The site on this target, a sensor histidine kinase from a Bacillota bacterium, posed two chemical problems at once. A binder had to cover oily side chains lying between a helix and a strand, amid charged neighbors, while also satisfying the strand's backbone hydrogen-bonding groups. All structures and changes in binding described here were predicted, and none was measured.

Target sequence: MLQERLKIQDILFELIHNSMRAKATRINIEIADLGDTVRLTVEDNGEGIEPQKAARLEAALNSGRRDELEILAGADHTRTGLRMVGFMTDKAQLESTPGVGTKIVIYRNKTTDH

Starting minibinder: EVEVEENLDDPDGDKIAKLDVSGPMGKILLKIRSYIRRRVKKVRKKDPSLRASIRVIKLTPTSLTIILRSNNFEALLN

The two are predicted to dock like this:
């Protein structure tokens, strides 16, 4: 429970930093509890991302969840950002248009404690 | 730059000041707001020429919308 909230918080912080890096002046954040899964959405009106780069970033977000790497993210991993979000994420979607903004949707399955 | 509209509650202040978002998701949203406020405050103290502000225009148990202004976004990140 507490550990899961901290992970959600870490993911959202990284997504928000991405929006600030894009100079967004409006950031919308949503957290949806879907039962077995949590959906995190961050949408901004920042600079947006070129299509080819957006595709690479989406692929990185979908590189595969690696719970063992979450410890490194909290320690001294210097490579923060969307790649680390990908290691904490079961599925992600990225929509971006240069000059308009970016929307990132993250799905994270809850800890199996059923 | 502005946004407020849609199912946004009310600008009466009581709702904003209340921030009555109970539960674990609300705590996360409040921490995000606090983090950004601290960054803005730190940057303004460090360089008087920087102009930055944050305003919360929507807060529910599951969502947060902020308006963020800065004449130097790199300063907010560092």
């Amino acid at each position: 429970m507490l550990q899961e909230r901290l992970k959600i918080q870490d993911i959202l912080f990284e997504l928000i930093h991405n929006s600030m890096r894009a100079k967004a002046t409006r950031i919308n954040i949503e957290i949806a509890d879907l039962g077995d899964t949590v959906r995190l959405t961050v949408e901004d009106n920042g600079e947006g991302i070129e299509p080819q780069k957006a595709a690479r970033l989406e692929a990185a977000l979908n590189s595969g969840r690696r719970d063992e790497l979450e410890i490194l993210a909290g320690a001294d991993h210097t490579r923060t950002g969307l790649r680390m979000v990908g290691f904490m994420t079961d599925k992600a979607q990225l929509e971006s248009t240069p000059g308009v903004g970016t929307k990132i949707v993250i799905y994270r399955n809850k800890t199996t404690d059923h | 730059e502005v946004e407020v509209e849609e199912n946004l509650d009310d600008p009466d202040g009581d709702k904003i000041a209340k921030l009555d978002v109970s539960g674990p998701m609300g705590k996360i949203l409040l921490k995000i707001r606090s983090y950004i406020r601290r960054r803005v405050k730190k940057v303004r103290k460090k360089d008087p020429s920087l102009r930055a502000s944050i305003r919360v225009i929507k807060l529910t148990p599951t969502s947060l919308t902020i308006i963020l202004r800065s004449n130097n976004f790199e300063a907010l990140l560092n």

Initially, the binder's second helix lay against target L12, F13 and I16, its third strand paired with target T25 to I31, and its third helix covered target M20. Each round was compared with the reference, meaning the best design up to that point.

## Round 1: the second helix

Given P24E+I28M+K31Y, the variant was expected to fall short of the reference in binding the target. Binder E24 and M28 kept their predecessors' contacts, and Y31 lay more fully against target Q9 and F13. However, binder I32 left target I16, and Y35 lost its hydrogen bond to target H17. These losses may have outweighed the added aromatic contact.

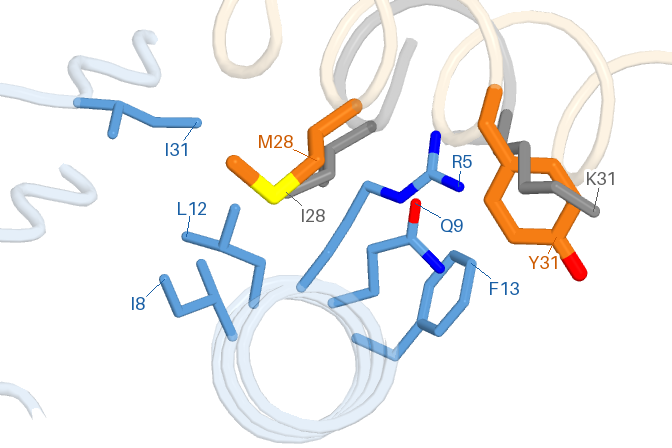
I28M and K31Y near target R5, Q9, F13 and I31, with old side chains gray, new ones orange and target residues blue. Each close-up shows one of several predicted models, with close polar atoms joined by dashes; a bond that most other predictions lack is treated as absent in the text.

## Round 2: helix and strand

P24A+I66G+L68K was evaluated for its effect on binding, and the prediction was strongly unfavorable. Binder I66 and L68 had covered target I27 and M20 and made backbone hydrogen bonds to the target strand. Neither replacement held a lasting contact, A24 only grazed target M1, and the binder sat differently. Removing one nonpolar side chain and giving another a charge plausibly undermined the pairing.

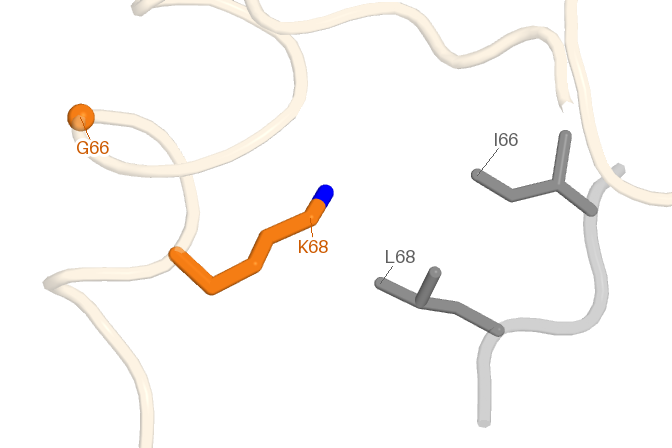
L68K and I66G, with the old binder overlaid on the new pose and no target residue close enough to show.

## Round 3: two loops and the strand

After P11E+T62I+S63R, predicted binding to the target was improved. Binder I62 kept the backbone hydrogen bond to target I31 and added nonpolar contact with it. R63 formed a salt bridge with target E30, which serine had only brushed, while position 11 stayed off the interface. The gain could not be assigned to any one replacement, and all three entered the reference.

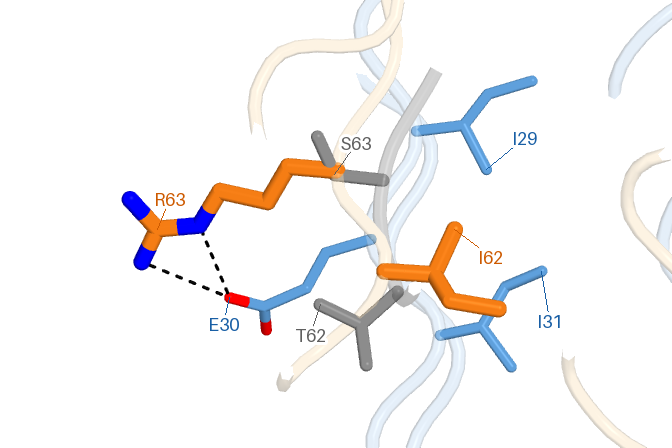
T62I and S63R beside target I29, E30 and I31.

## Round 4: position 61

Modelled binding after P61R was much weaker. Like the proline, the arginine lay against target E30 and A32. It added a salt bridge to target E30 but also approached the positive target R39. Repulsion, or loss of proline's rigidity in this loop, may have cost more than the ion pair returned.

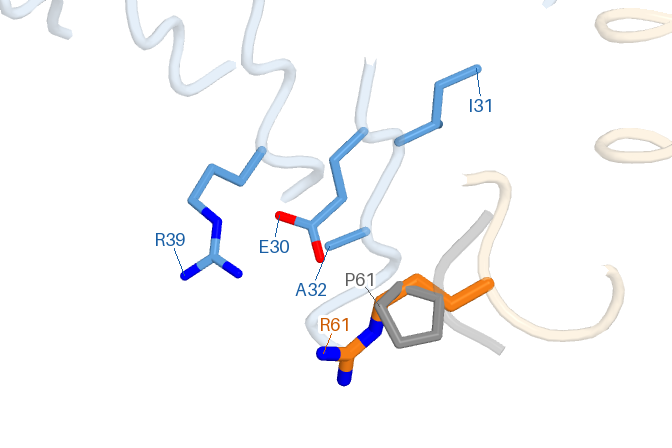
P61R among target E30, I31, A32 and R39.

## Round 5: two helices

The interaction made by the P24I+K27E+L76F variant was predicted to keep about the strength of the reference. Binder I24 reached target R5 as well as M1, whereas E27 gave up the lysine's contact with target R5 despite its complementary charge. F76, like the leucine, only skimmed target M20. Small gains and losses may have cancelled, and the reference was retained.

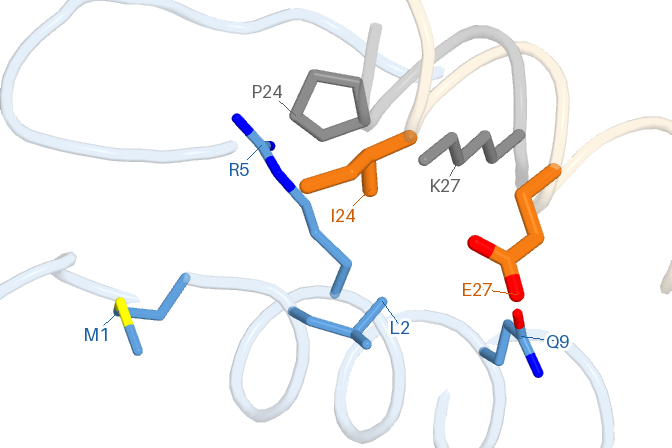
P24I and K27E near target M1, L2, R5 and Q9.

## Round 6: position 76

Given L76V, the variant was expected to roughly equal the reference in binding. The shorter valine lost the leucine's marginal contact with target M20, and a salt bridge between binder E74 and target K23 also disappeared. Neither seemed to contribute much in this pose, and L76 stayed.

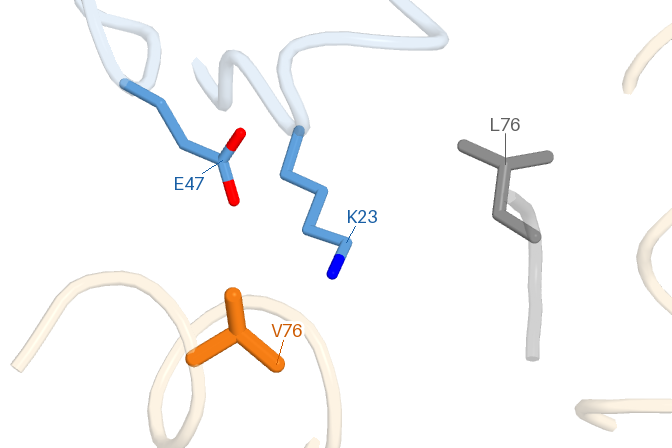
L76V with target K23 and E47, the old binder overlaid on the new pose.

## Round 7: along the strand

For R63V+T65A+L68F, the computed effect on binding was strongly unfavorable. The original binder residues had supplied a salt bridge to target E30, a hydrogen bond to target N28 and packing against target M20, respectively. The variant could not be placed reliably, so no new contacts were available to explain the loss.

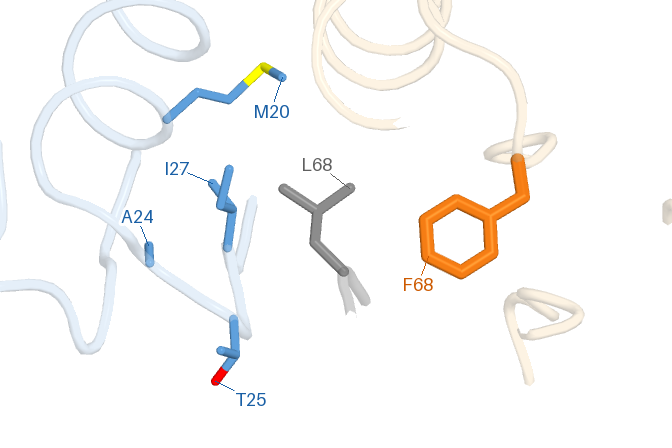
L68F near target M20, A24, T25 and I27, with the variant overlaid on the earlier pose.

## Round 8: position 25

With M25L, binding to the target was tentatively predicted to be unchanged. In the binder's second helix, methionine had touched target D33 and V38, whereas leucine touched target D33 and I31. One nonpolar contact apparently substituted for another, and the replacement was not kept.

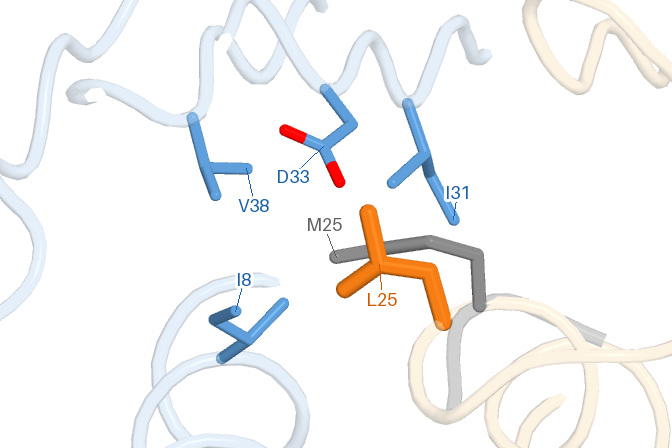
M25L near target I8, I31, D33 and V38.

## Round 9: helix and strand

Predicted binding after Y35W+R39L+L68K was much weaker. Binder W35 kept target F13 but traded I16 for Q9, and L39 lost the arginine's contact with target M20. K68 again found no stable partner, and the binder shifted. A charge at position 68 probably suited the nonpolar surface poorly, although lysine was never tested there alone.

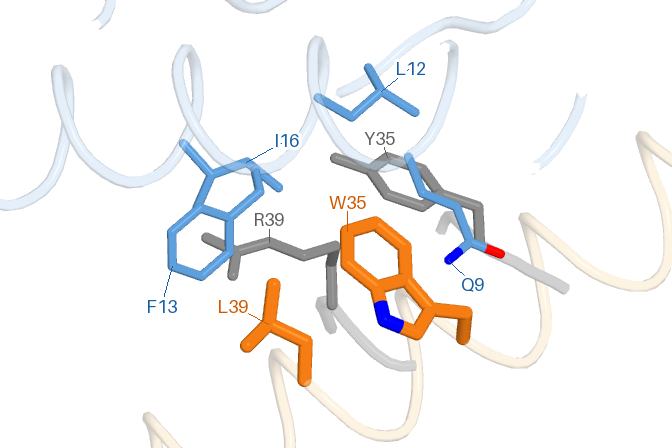
Y35W and R39L near target Q9, L12, F13 and I16, with the old binder overlaid on the new pose.

## Round 10: position 63

The R63T variant's modelled interaction kept about the strength of the reference. Threonine made only glancing contact with target I29 and E30, and the salt bridge to E30 was gone. That ion pair therefore seemed dispensable, suggesting that it had not driven the gain in round 3. The reference kept R63.

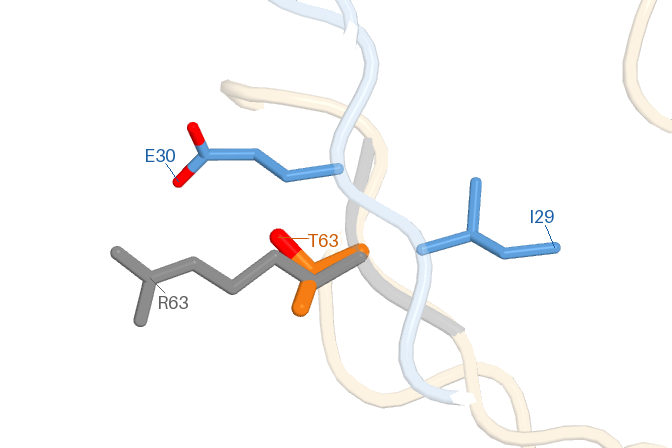
R63T beside target I29 and E30.

## Round 11: position 68

Given L68M, the variant was expected to surpass the reference in binding. Leucine had rested on target M20, with a backbone hydrogen bond to target T25. Methionine instead reached among target I16, I27 and I29 and bonded to the I27 backbone. The strand pairing slid by two residues, so that binder L64 faced target I31 and I66 faced target I29, while binder I32 gained contact with target L12.

The flexible, unbranched side chain probably fitted between the target's helix and strand better than leucine could. This variant became the reference.

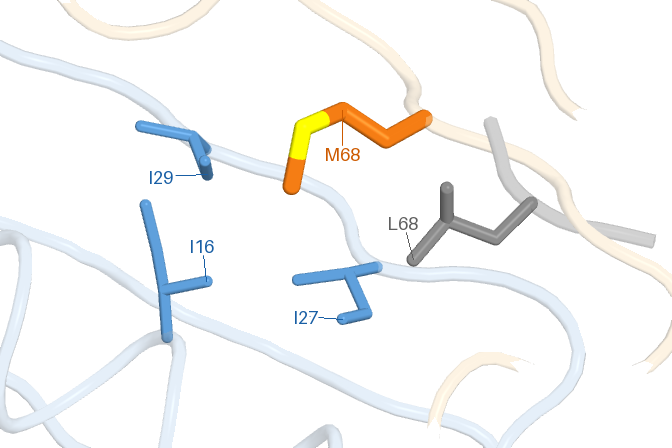
L68M among target I16, I27 and I29, with the old binder overlaid on the new pose.

## Round 12: loop and strand

I62Y+R63I+T65L was evaluated next, and its predicted effect on binding was strongly unfavorable. In the reference, binder I62 paired with target D33, R63 formed a salt bridge with target E30, and T65 lay at the margin of target I29 and E30. No dependable pose emerged for the variant, leaving the cause unresolved.

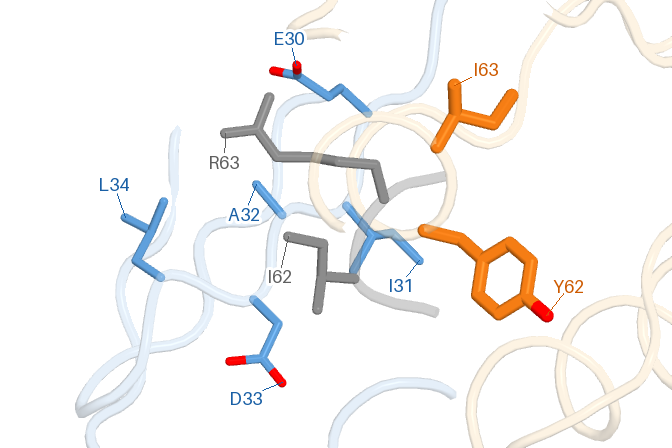
R63I and I62Y near target E30 to L34, with the variant overlaid on the earlier pose.

## Round 13: position 35

After Y35F, predicted binding was reduced. In this reference, the binder's tyrosine lay against target F13 and H17 and hydrogen-bonded to H17. Phenylalanine kept target F13 but touched I16 instead of H17, while binder M68 lost target I16. Because only a hydroxyl had been removed, that group likely helped to position the ring.

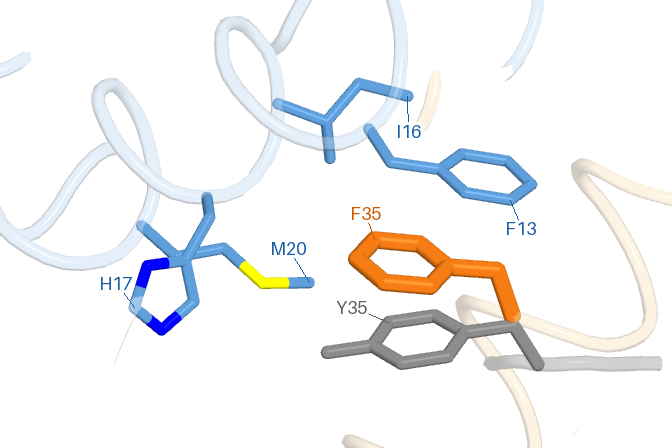
Y35F near target F13, I16, H17 and M20.

## Round 14: helix, loop and strand

Computed binding after I28Y+I62V+T65D was much weaker. Binder Y28 kept target Q9 and gained L12, but lost R5 and I31. V62 paired with target I31 rather than D33, and L64 with target I29, marking a return to the earlier strand alignment. A new hydrogen bond from binder D65 to target N28 evidently did not compensate.

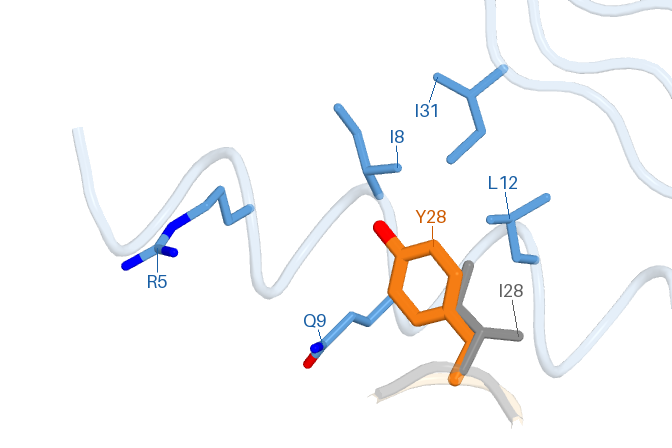
I28Y near target R5, Q9, L12 and I31, with the old binder overlaid on the new pose.

## Round 15: position 65

The interaction made by the T65M variant was predicted to lose strength against the reference. The threonine had scarcely met target I29 and E30, whereas methionine lay on target R26 and N28. The binder shifted, losing contacts with target L12 and I31 and the hydrogen bond to target H17. The longer side chain may have favored a poorer placement.

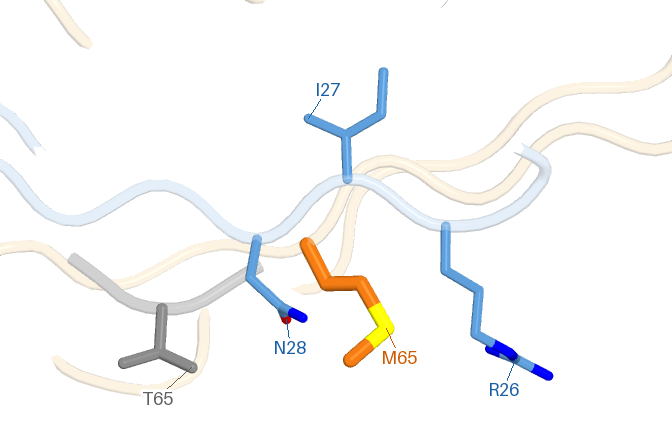
T65M beside target R26, I27 and N28, with the old binder overlaid on the new pose.

## Round 16: position 28

Given I28Q, the variant was expected to bind about as well as the reference. Glutamine preserved the isoleucine's contacts with target Q9 and I31 and replaced packing on target R5 with a hydrogen bond to its backbone. This partly polar patch apparently accepted either chemistry, and I28 was retained.

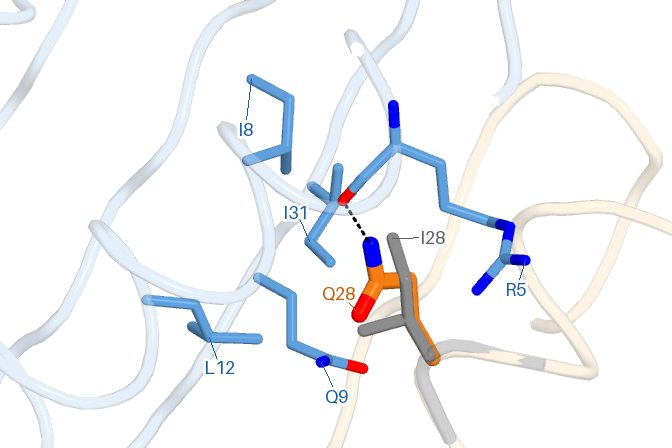
I28Q near target R5, Q9, L12 and I31.

## Round 17: position 76

For L76Q, the predicted effect on binding was strongly unfavorable. Binder L76 now packed against target M20, and glutamine held no persistent contact. The binder moved, and its second helix lost contacts with target L12, F13 and I31. Valine had been tolerated under the earlier reference, so the penalty may have reflected polarity, a greater role for this position in the newer pose, or both.

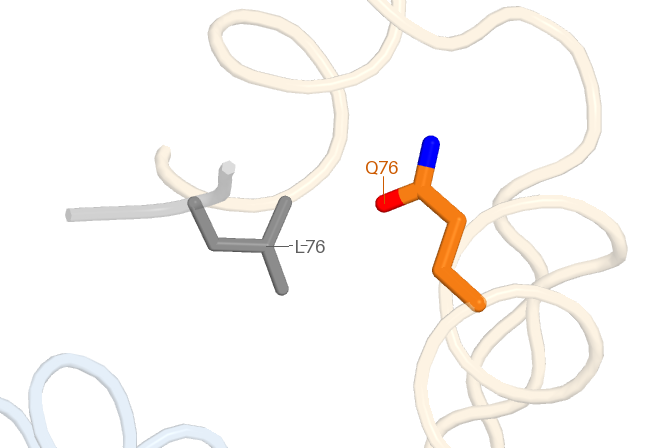
L76Q, with the old binder overlaid on the new pose and no target residue near enough to show.

## Round 18: position 64

With L64I, modelled binding to the target was greatly reduced. Leucine had packed against target I31 and bonded to its backbone, but isoleucine did both with target I29. The strand thus slipped back, and the hydrogen bond from binder Y35 to target H17 was lost. Since the residues are isomers, branching next to the backbone was the likely difficulty.

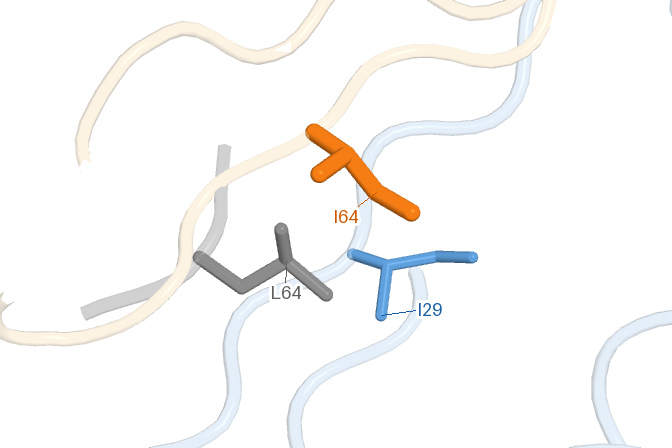
L64I beside target I29, with the old binder overlaid on the new pose.

## Round 19: helix and strand

Predicted binding after Y35L+L64F+T65D was weaker. Binder L35 kept target F13 but lost H17. F64 retained the backbone hydrogen bond to target I31 without the leucine's packing, and D65 brought a negative charge close to target E30. Any of these could have contributed.

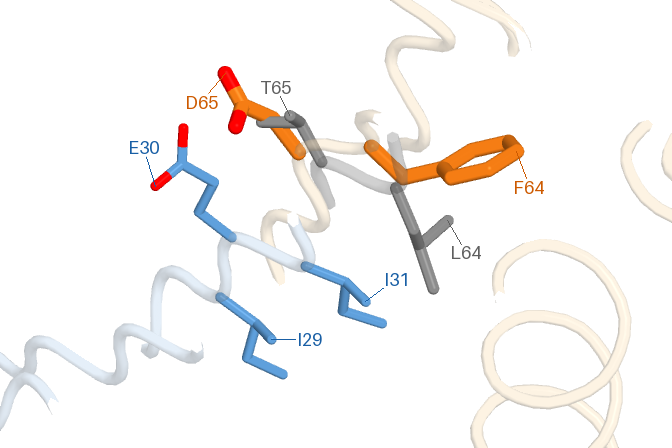
L64F and T65D beside target I29, E30 and I31.

## What the predictions favored

The best design was the round 11 variant, carrying P11E+T62I+S63R+L68M. It had a confidently modelled interface and was predicted to bind far better than the starting design.

Final sequence: EVEVEENLDDEDGDKIAKLDVSGPMGKILLKIRSYIRRRVKKVRKKDPSLRASIRVIKLTPIRLTIIMRSNNFEALLN

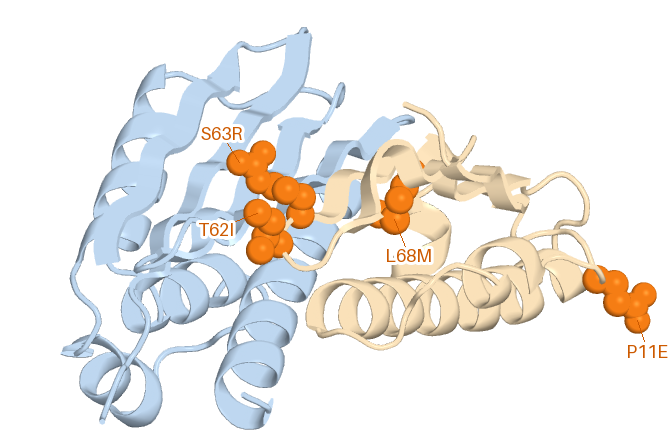
The final complex, with the target pale blue, the binder pale orange and side chains that differ from the start as orange spheres.

The predictions favored a binder strand whose residues 62, 64, 66, 68 and 70 paired with the backbone of target D33, I31, I29, I27 and T25, respectively. Nonpolar side chains accompanied this pairing: leucine at 64, isoleucine at 66 and, at 68, a flexible methionine reaching target I16, I27 and I29. Against the target helix, binder I32 covered L12, while position 35 favored tyrosine, with a ring for target F13 and a hydroxyl for target H17. Binder F73, L76 and L77 provided a nonpolar cover for target M20.

Binder positions 25, 28 and 63 tolerated leucine, glutamine and threonine, respectively, and salt bridges to target E30 offered no clear benefit. The predictions argued against arginine at binder position 61, isoleucine at 64, methionine at 65, phenylalanine at 35 and glutamine at 76. Lysine at 68 also appeared unfavorable, though only in combination with other replacements.